User: The target is a DUF3562 domain-containing protein from Actinomycetes, possibly just one domain of it: MDRADEMRALTDVRARLQEHFPQLDADVVEAAVRLAHSELTGPVRDFVPVLVEHAARDRLAFAVRDDTGGGGPTPAAATDG
The starting antibody Fv, with heavy (HC) and light (LC) chains each numbered sequentially, is: VH: EVQLVESGGGLIQPGGSLRLSCAASGLTLEDYGMHWVRQAPGKGLEWVSVLYTSGSPSYADSVKGRFTISRNNSKNTLYLQMNSLRAEDTAIYYCARFEKIGLDSWGQGTLVTVSS VL: DIQMTQSPSSVSASVGDRVTITCRASQGIGRLLAWYQQKPGKAPQLLIYAASTLESGVPPRFSGSGSGTDFTLTITSLQPEDFASYYCQQAGLGPPRTFGGGTKVEIK

Co-folded model of the target and the binder:
Amino acid sequence: MDRADEMRALTDVRARLQEHFPQLDADVVEAAVRLAHSELTGPVRDFVPVLVEHAARDRLAFAVRDDTGGGGPTPAAATDG
Amino acid sequence: EVQLVESGGGLIQPGGSLRLSCAASGLTLEDYGMHWVRQAPGKGLEWVSVLYTSGSPSYADSVKGRFTISRNNSKNTLYLQMNSLRAEDTAIYYCARFEKIGLDSWGQGTLVTVSS
Amino acid sequence: DIQMTQSPSSVSASVGDRVTITCRASQGIGRLLAWYQQKPGKAPQLLIYAASTLESGVPPRFSGSGSGTDFTLTITSLQPEDFASYYCQQAGLGPPRTFGGGTKVEIK
């Protein structure tokens, strides 16, 4: 995969993530993709778009989730140890 | 090192025009959402505008139709063209970069004073 | 448009005090909240992003919490350099990218 193909694939990744998170500002989607892409420095580039999409999607999913105080037995205070 | 340096502020009469510049170093402006935020003397922060990487702009209602955000990629510079200025536009104007779900880099600001 | 309501507008405190600042969004914003610190005569600086993640170089006495509509910034042991104004912002659900009205933390 050459640089032009990689950048085109990242444009497609941004578009798919934006469709999945229509409530998010484009700034946020672009930032998540850019951050995930910057973390990949290895010489093998064929999996970069797939890895970027997974990492960015996880970051965006966390950013939109409301915390309901942990389900089940997860304690939030020291009183139940 | 990221630096953002605003310029172009000054004293202007109501109805006048100014163009603010934000010169960037240590980043390529076209890769980021770039924002203008203002602060009237003794007041809080007010979001003004964004220019997305696509080149699409958005504006606060208070400035729509009067202000235009733009950039020159070859000069790595963001602009805010301000027309039909009003006294309530008096503020320090900051440019800022969006990253990490927030405005992570800010310039020092440039003062715009609109008075008779 | 998303309204950000910040309280208190000011607090007088002493070095060593615990300070709590709240921010409420008019609709759910997930964790898409940023906190900024602004010292007198200076530009704002990002303090906390994504509701609870400290920006690089921010001391651990600062913490952010909350999601949805209710958010809190806490300073657990106020230091002289923490006397500043603090602002929240909805940072991710599109324009306008509205700020809270600010909280000025002053020397008692």
């Amino acid at each position: 995969m050459d640089r032009a193909d990689e950048m085109r694939a990242l444009t497609d990744v941004r578009a798919r993530l934006q469709e999945h998170f229509p409530q998010l500002d484009a700034d946020v989607v672009e930032a998540a993709v850019r951050l995930a892409h910057s973390e990949l420095t290895g010489p093998v580039r064929d999996f970069v778009p797939v890895l970027v999409e997974h990492a960015a999607r996880d970051r965006l999913a966390f950013a939109v989730r409301d915390d309901t105080g942990g389900g089940g037995p997860t304690p939030a205070a020291a009183t139940d140890g | 090192e990221v630096q953002l340096v605003e310029s172009g502020g000054g004293l202007i009469q109501p109805g006048g025009s100014l163009r603010l510049s934000c010169a960037a170093s240590g980043l390529t402006l076209e890769d980021y959402g770039m924002h203008w935020v203002r602060q009237a003397p003794g007041k809080g922060l007010e979001w003004v505008s964004v220019l997305y990487t696509s080149g699409s702009p958005s504006y606060a209602d208070s400035v729509k139709g009067r202000f235009t955000i733009s950039r020159n990629n070859s000069k790595n510079t963001l602009y805010l063209q301000m027309n039909s200025l009003r006294a309530e536009d008096t503020a320090i104007y900051y440019c800022a970069r969006f990253e990490k779900i927030g405005l992570d880099s800010w310039g020092q600001g440039t003062l715009v004073t609109v008075s008779s | 448009d998303i309204q950000m309501t910040q309280s208190p507008s000011s607090v007088s405190a002493s070095v060593g005090d615990r300070v709590t600042i709240t921010c409420r969004a008019s609709q759910g914003i997930g964790r898409l909240l940023a906190w900024y610190q602004q010292k007198p005569g200076k530009a704002p600086q990002l303090l906390i992003y994504a509701a609870s993640t400290l920006e690089s170089g921010v001391p651990p006495r600062f913490s952010g919490s909350g999601s949805g509509t209710d958010f809190t910034l806490t300073i657990t042991s106020l230091q002289p350099e923490d006397f500043a104004s603090y602002y929240c912002q909805q940072a991710g659900l599109g324009p306008p990218r509205t700020f809270g009205g600010g909280t000025k933390v002053e020397i008692k």

Model: All structures and binding effects here are model predictions, so experiments might show something different.

User: What happens with HC Y to E at position 32, HC H to Y at 35 and LC R to K at 97?

Model: HC Y32 rests against target R34, HC H35 hydrogen-bonds to target D27, and LC R97 forms salt bridges with target D25 and D27. The variant is predicted to be neutral, so the baseline stays. E32 pairs with R34, while Y35 and K97 keep their predecessors' bonds, which may explain the similar result.

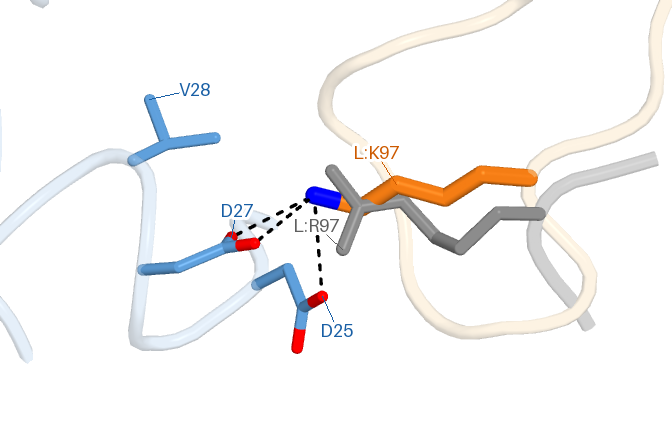
LC R to K at 97 near target D25, D27 and V28, with the old side chain gray, the new one orange and the target blue. Each close-up shows one of several predicted models, with close polar atoms joined by dashes; a bond that most other predictions lack is treated as absent in the text.

User: And HC D to G at 31, Y to N at 32 and Y to K at 52?

Model: D31's backbone bonds to target R34, beside Y32's contact; Y52 hydrogen-bonds to target D25 and lies along D25, A26 and D27. The modelled interaction gets weaker. G31 and N32 both bond to R34, and K52 pairs with D25, but D27 loses its links to HC H35 and LC R97. The ring may help organize this acidic patch.

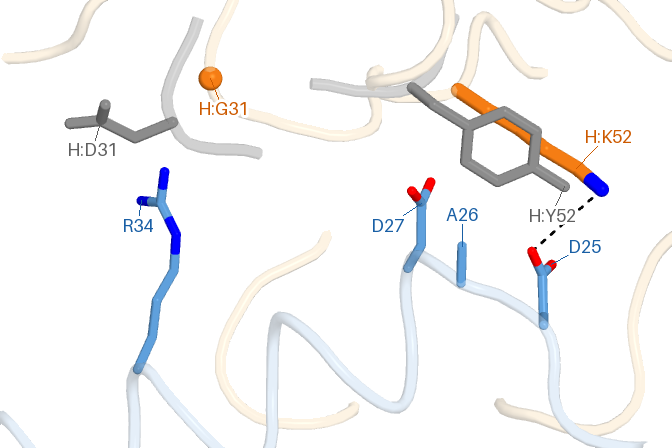
HC Y to K at 52 and D to G at 31, with target D25, A26, D27 and R34.

User: What about HC G to Y at 33 and E to Q at 99?

Model: G33 grazes target D27, and E99 forms a salt bridge with target R34. These changes are expected to reduce affinity sharply. Y33 meets target A26, D27 and E30, but uncharged Q99 has no lasting contact. The lost charge pair, crowding at 33, or both could be responsible.

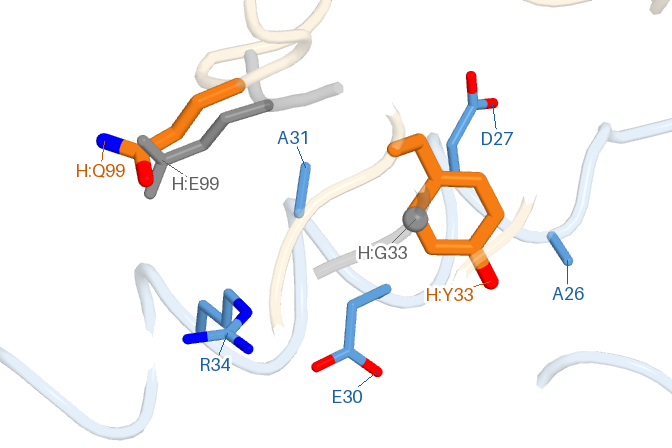
HC G to Y at 33 and E to Q at 99, with target A26, D27, E30 and R34.

User: HC T to L at 53 with E to D at 99?

Model: T53 touches and hydrogen-bonds to target E30, while E99 pairs with target R34. This variant is superior by the score and becomes the baseline. L53 lies against E30 without that bond, and D99 keeps the salt bridge. A shorter acid or larger hydrophobic surface may fit better, but their effects cannot be separated.

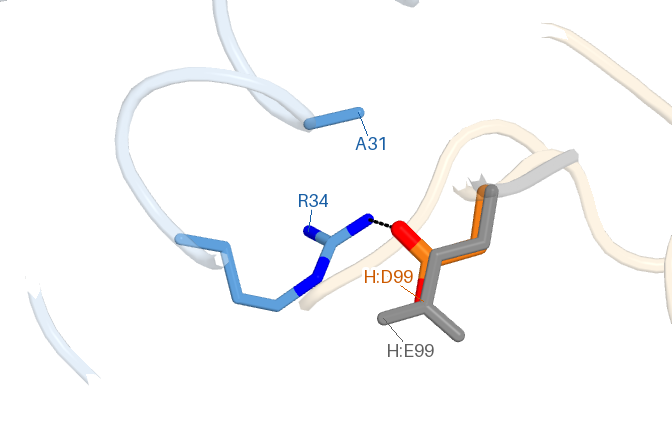
HC E to D at 99, with target A31 and R34.

User: How do HC Y to T at 32, G to L at 33 and Y to R at 52 fare?

Model: In this baseline, Y32 contacts target R34, G33's backbone bonds to target D27, and Y52 covers target D25 through D27. The modelled interaction gets much weaker. R52 pairs with D25 and L33 presses on D27, but T32 nearly leaves R34 and HC D99 loses its salt bridge, suggesting the loops sit differently.

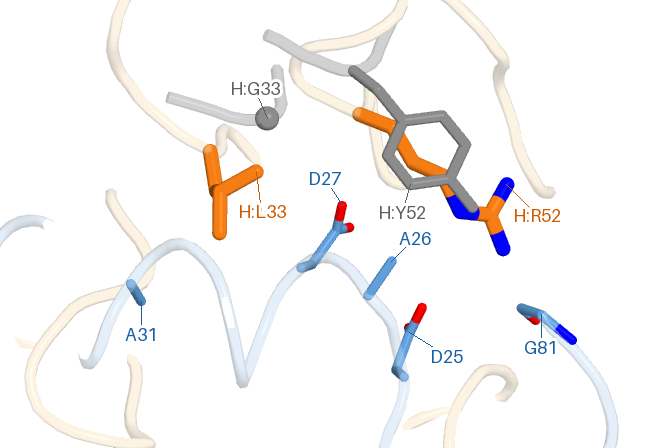
HC Y to R at 52 and G to L at 33, with target D25, A26 and D27.

User: Suppose HC takes H to Y at 35, L to I at 53 and D to S at 99.

Model: The original residues engage target D27, E30 and R34, respectively. The combination is predicted to be strongly deleterious. Y35 and I53 preserve their contacts, whereas S99 hardly reaches R34. Since Y35 appeared in a neutral variant, the missing acid is the likeliest cause.

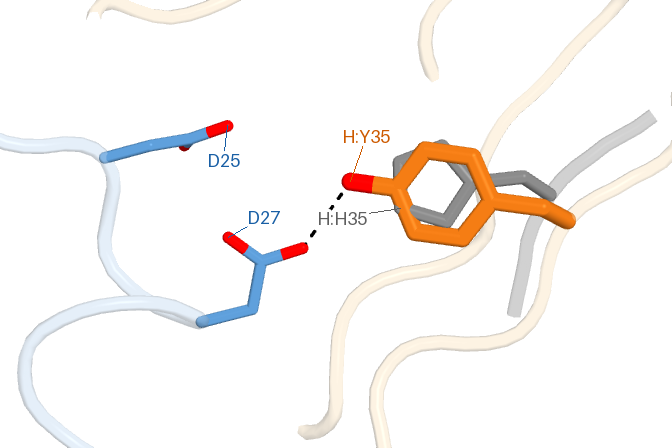
HC H to Y at 35, with target D25 and D27.

User: And HC Y to I at 52, F to Y at 98 and D to N at 99?

Model: Y52 bonds to target D25, F98 sits against target D27 and V28, and D99 pairs with target R34. The result is far inferior by the score. Y98 adds target A31, but I52 loses D25 and N99 loses R34. Asparagine resembles aspartate in shape, so charge probably matters here.

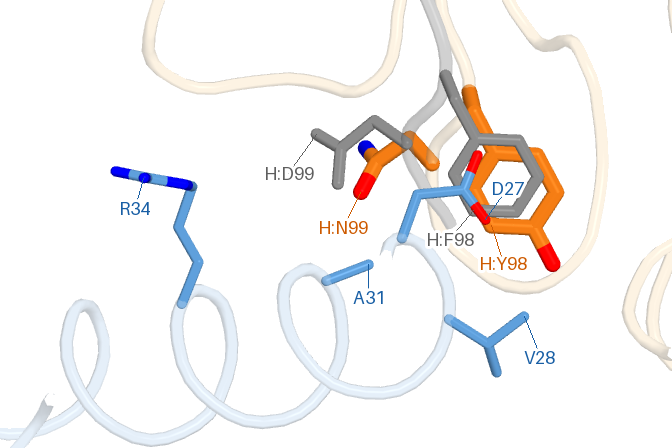
HC F to Y at 98 and D to N at 99, with target D27, V28, A31 and R34.

User: What of HC Y to S at 52, HC D to Q at 99 and LC G to N at 92?

Model: HC Y52 and the LC G92 backbone both bond to target D25, while HC D99 holds target R34. Affinity is expected to fall steeply. No reliable binding arrangement emerges, perhaps because several anchors change at once.

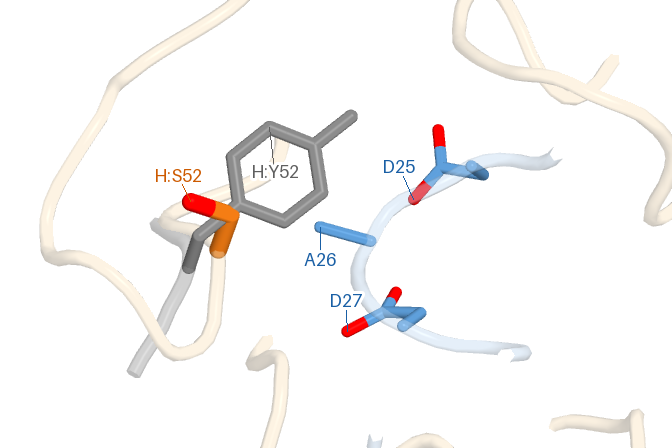
HC Y to S at 52, overlaid on the baseline pose, with target D25, A26 and D27.

User: HC G to R at 33, HC V to Y at 50 and LC R to E at 31?

Model: HC G33 bonds to target D27, which HC V50 brushes. LC R31 bonds to the target backbone at F62, A63 and R65 and pairs with target D67. The variant is predicted to be highly deleterious, and its placement is uncertain. Added bulk near D27 or repulsion from D67 might contribute.

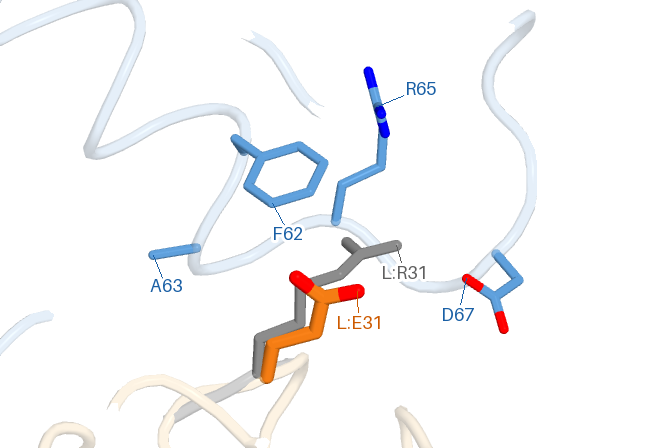
LC R to E at 31, overlaid on the baseline pose, with target F62, A63, R65 and D67.

User: How about HC K to V at 100, HC I to Q at 101 and LC P to V at 95?

Model: All are peripheral: K100 skims target A31, I101 target V28 and A63, and P95 target D25. The modelled interaction gets stronger, and all three changes join the baseline. The replacements remain peripheral, but HC F98 gains target A31, and backbone hydrogen bonds join HC L53 to target E30 and LC G94 to target Q23. The benefit may come indirectly, through loop shape.

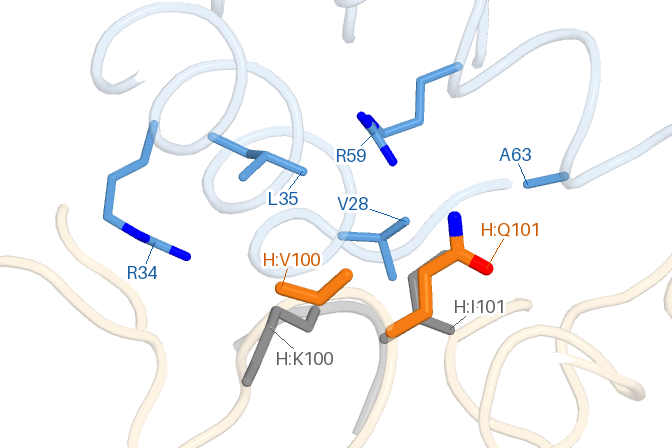
HC I to Q at 101 and K to V at 100, with target V28, R34, L35 and A63.

User: What follows from HC G to N at 33, HC D to V at 99 and LC L to N at 93?

Model: G33 now lightly touches target D27 and E30, D99 pairs with target R34, and L93 leans on target Q23. A large loss of affinity is expected. N33 bonds to E30, but the salt bridge and both recently gained backbone bonds disappear, and N93 scarcely meets Q23. Those losses probably outweigh the gain.

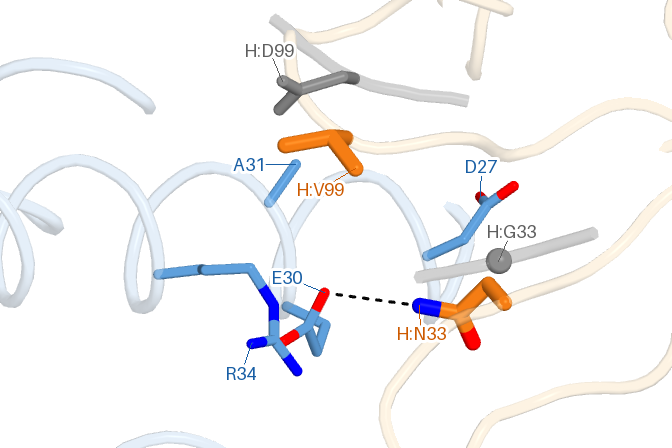
HC G to N at 33 and D to V at 99, with target D27, E30, A31 and R34.

User: And LC L to A at 32, G to S at 94 and V to R at 95?

Model: L32 contacts target A63, G94's backbone bonds to target Q23, and V95 grazes target D25. By the score, this is much inferior. R95 gains a salt bridge to D25, but A32 barely reaches A63 and S94 loses the backbone bond. Close fit seems to matter more than another charge pair.

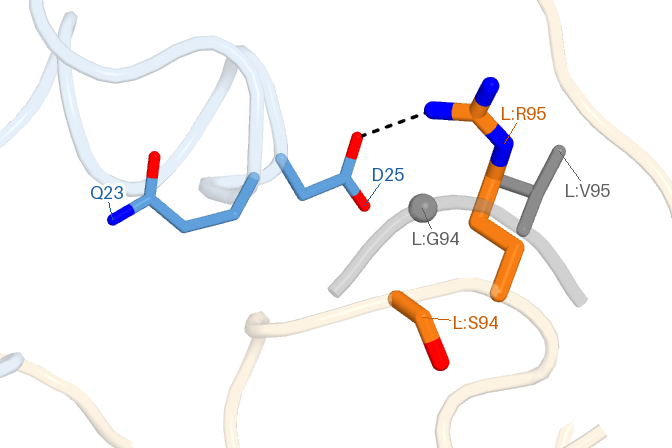
LC G to S at 94 and V to R at 95, with target Q23 and D25.

User: HC L to F at 53, HC S to T at 54 and LC L to N at 93?

Model: L53 bonds to target E30, S54 skims it, and L93 contacts target Q23. The set is predicted to be deleterious. F53 reaches target R14 but loses its backbone bond, and T54 has no stable contact. N93 again accompanies loss of the LC G94 bond to Q23, hinting that a hydrophobic residue supports this loop.

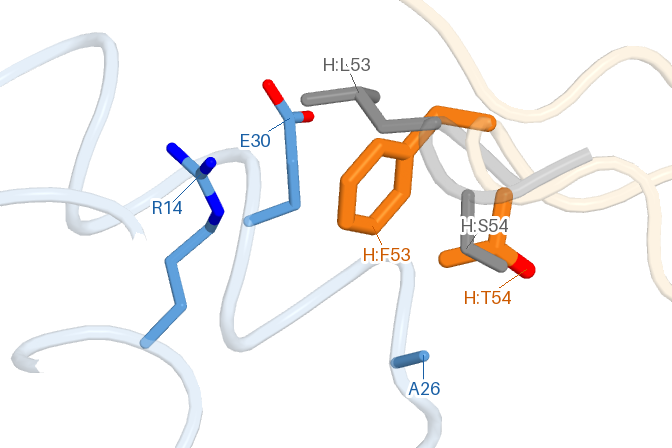
HC L to F at 53 and S to T at 54, with target R14, A26 and E30.

User: What about HC L to W at 53, LC G to L at 92 and LC V to H at 95?

Model: L53 sits on target E30, G92's backbone bonds to target D25, and V95 brushes D25. The modelled interaction weakens greatly, with no trustworthy pose. All three replacements are larger, so crowding is plausible.

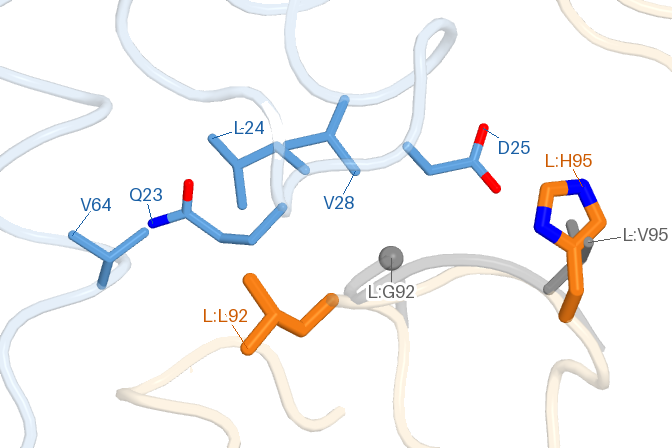
LC G to L at 92 and V to H at 95, with target Q23, L24 and D25.

User: And HC P to A at 57, LC R to H at 31 and LC L to M at 93?

Model: P57 has no consistent target contact. R31 grips the target's F62 to D67 stretch but lies near the like-charged R65, and L93 touches target Q23. These changes are expected to enhance affinity and are carried forward. H31 keeps the backbone bonds, hydrogen-bonds to D67 and settles against R65; M93 adds target V64, while A57 stays clear. Less repulsion and extra hydrophobic contact may both help.

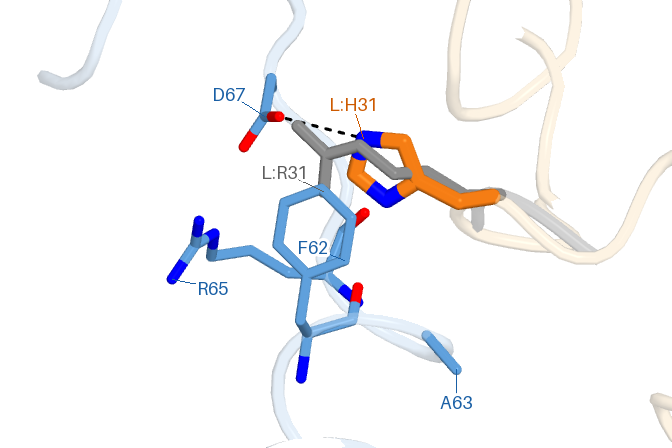
LC R to H at 31, with target F62, A63, R65 and D67.

User: How do HC V to I at 50, HC L to G at 53 and LC R to N at 97 fare?

Model: V50 grazes target D25 and D27, R97 pairs with both, and L53 covers target E30. The variant is far inferior by the score, without a dependable pose. Removing the positive charge facing two aspartates is a plausible cause, though not an isolated one.

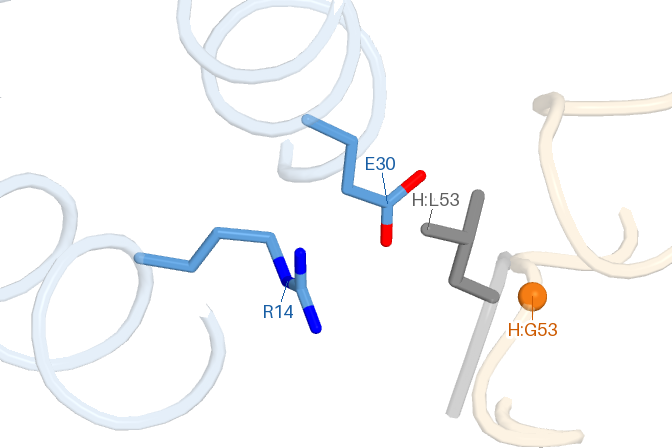
HC L to G at 53, overlaid on the baseline pose, with target R14 and E30.

User: Which design is best overall?

Model: The current baseline is far superior to the start by the score, with a confidently predicted interface: VH: EVQLVESGGGLIQPGGSLRLSCAASGLTLEDYGMHWVRQAPGKGLEWVSVLYLSGSASYADSVKGRFTISRNNSKNTLYLQMNSLRAEDTAIYYCARFDVQGLDSWGQGTLVTVSS VL: DIQMTQSPSSVSASVGDRVTITCRASQGIGHLLAWYQQKPGKAPQLLIYAASTLESGVPPRFSGSGSGTDFTLTITSLQPEDFASYYCQQAGMGVPRTFGGGTKVEIK

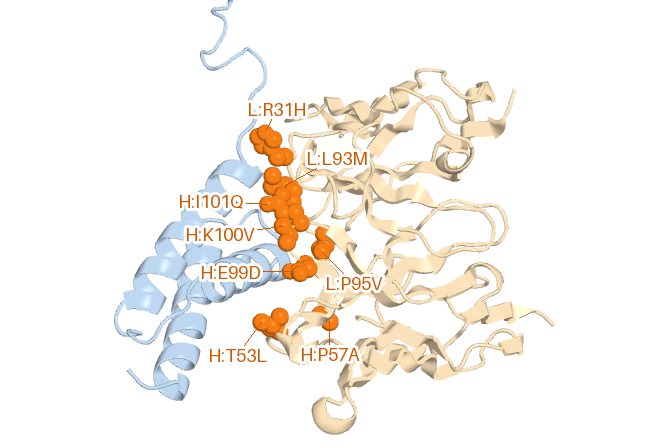
The final complex, with the target pale blue, the binder pale orange and changed side chains as orange spheres.

User: What does this target want from a binder?

Model: The predictions favor an acid at HC 99 facing target R34, and a positive residue at LC 97 facing target D25 and D27, supported by HC Y52, H35 and F98. They also favor HC L53 against target E30, LC H31 along the target's F62 to D67 stretch, and hydrophobic LC L32 and M93 against target A63, V64 and Q23.

They disfavor neutralizing HC 99, replacing HC Y52, putting asparagine at LC 93, and enlarging the glycines at HC 33, LC 92 and LC 94. Because every variant combines changes, these preferences remain inferences.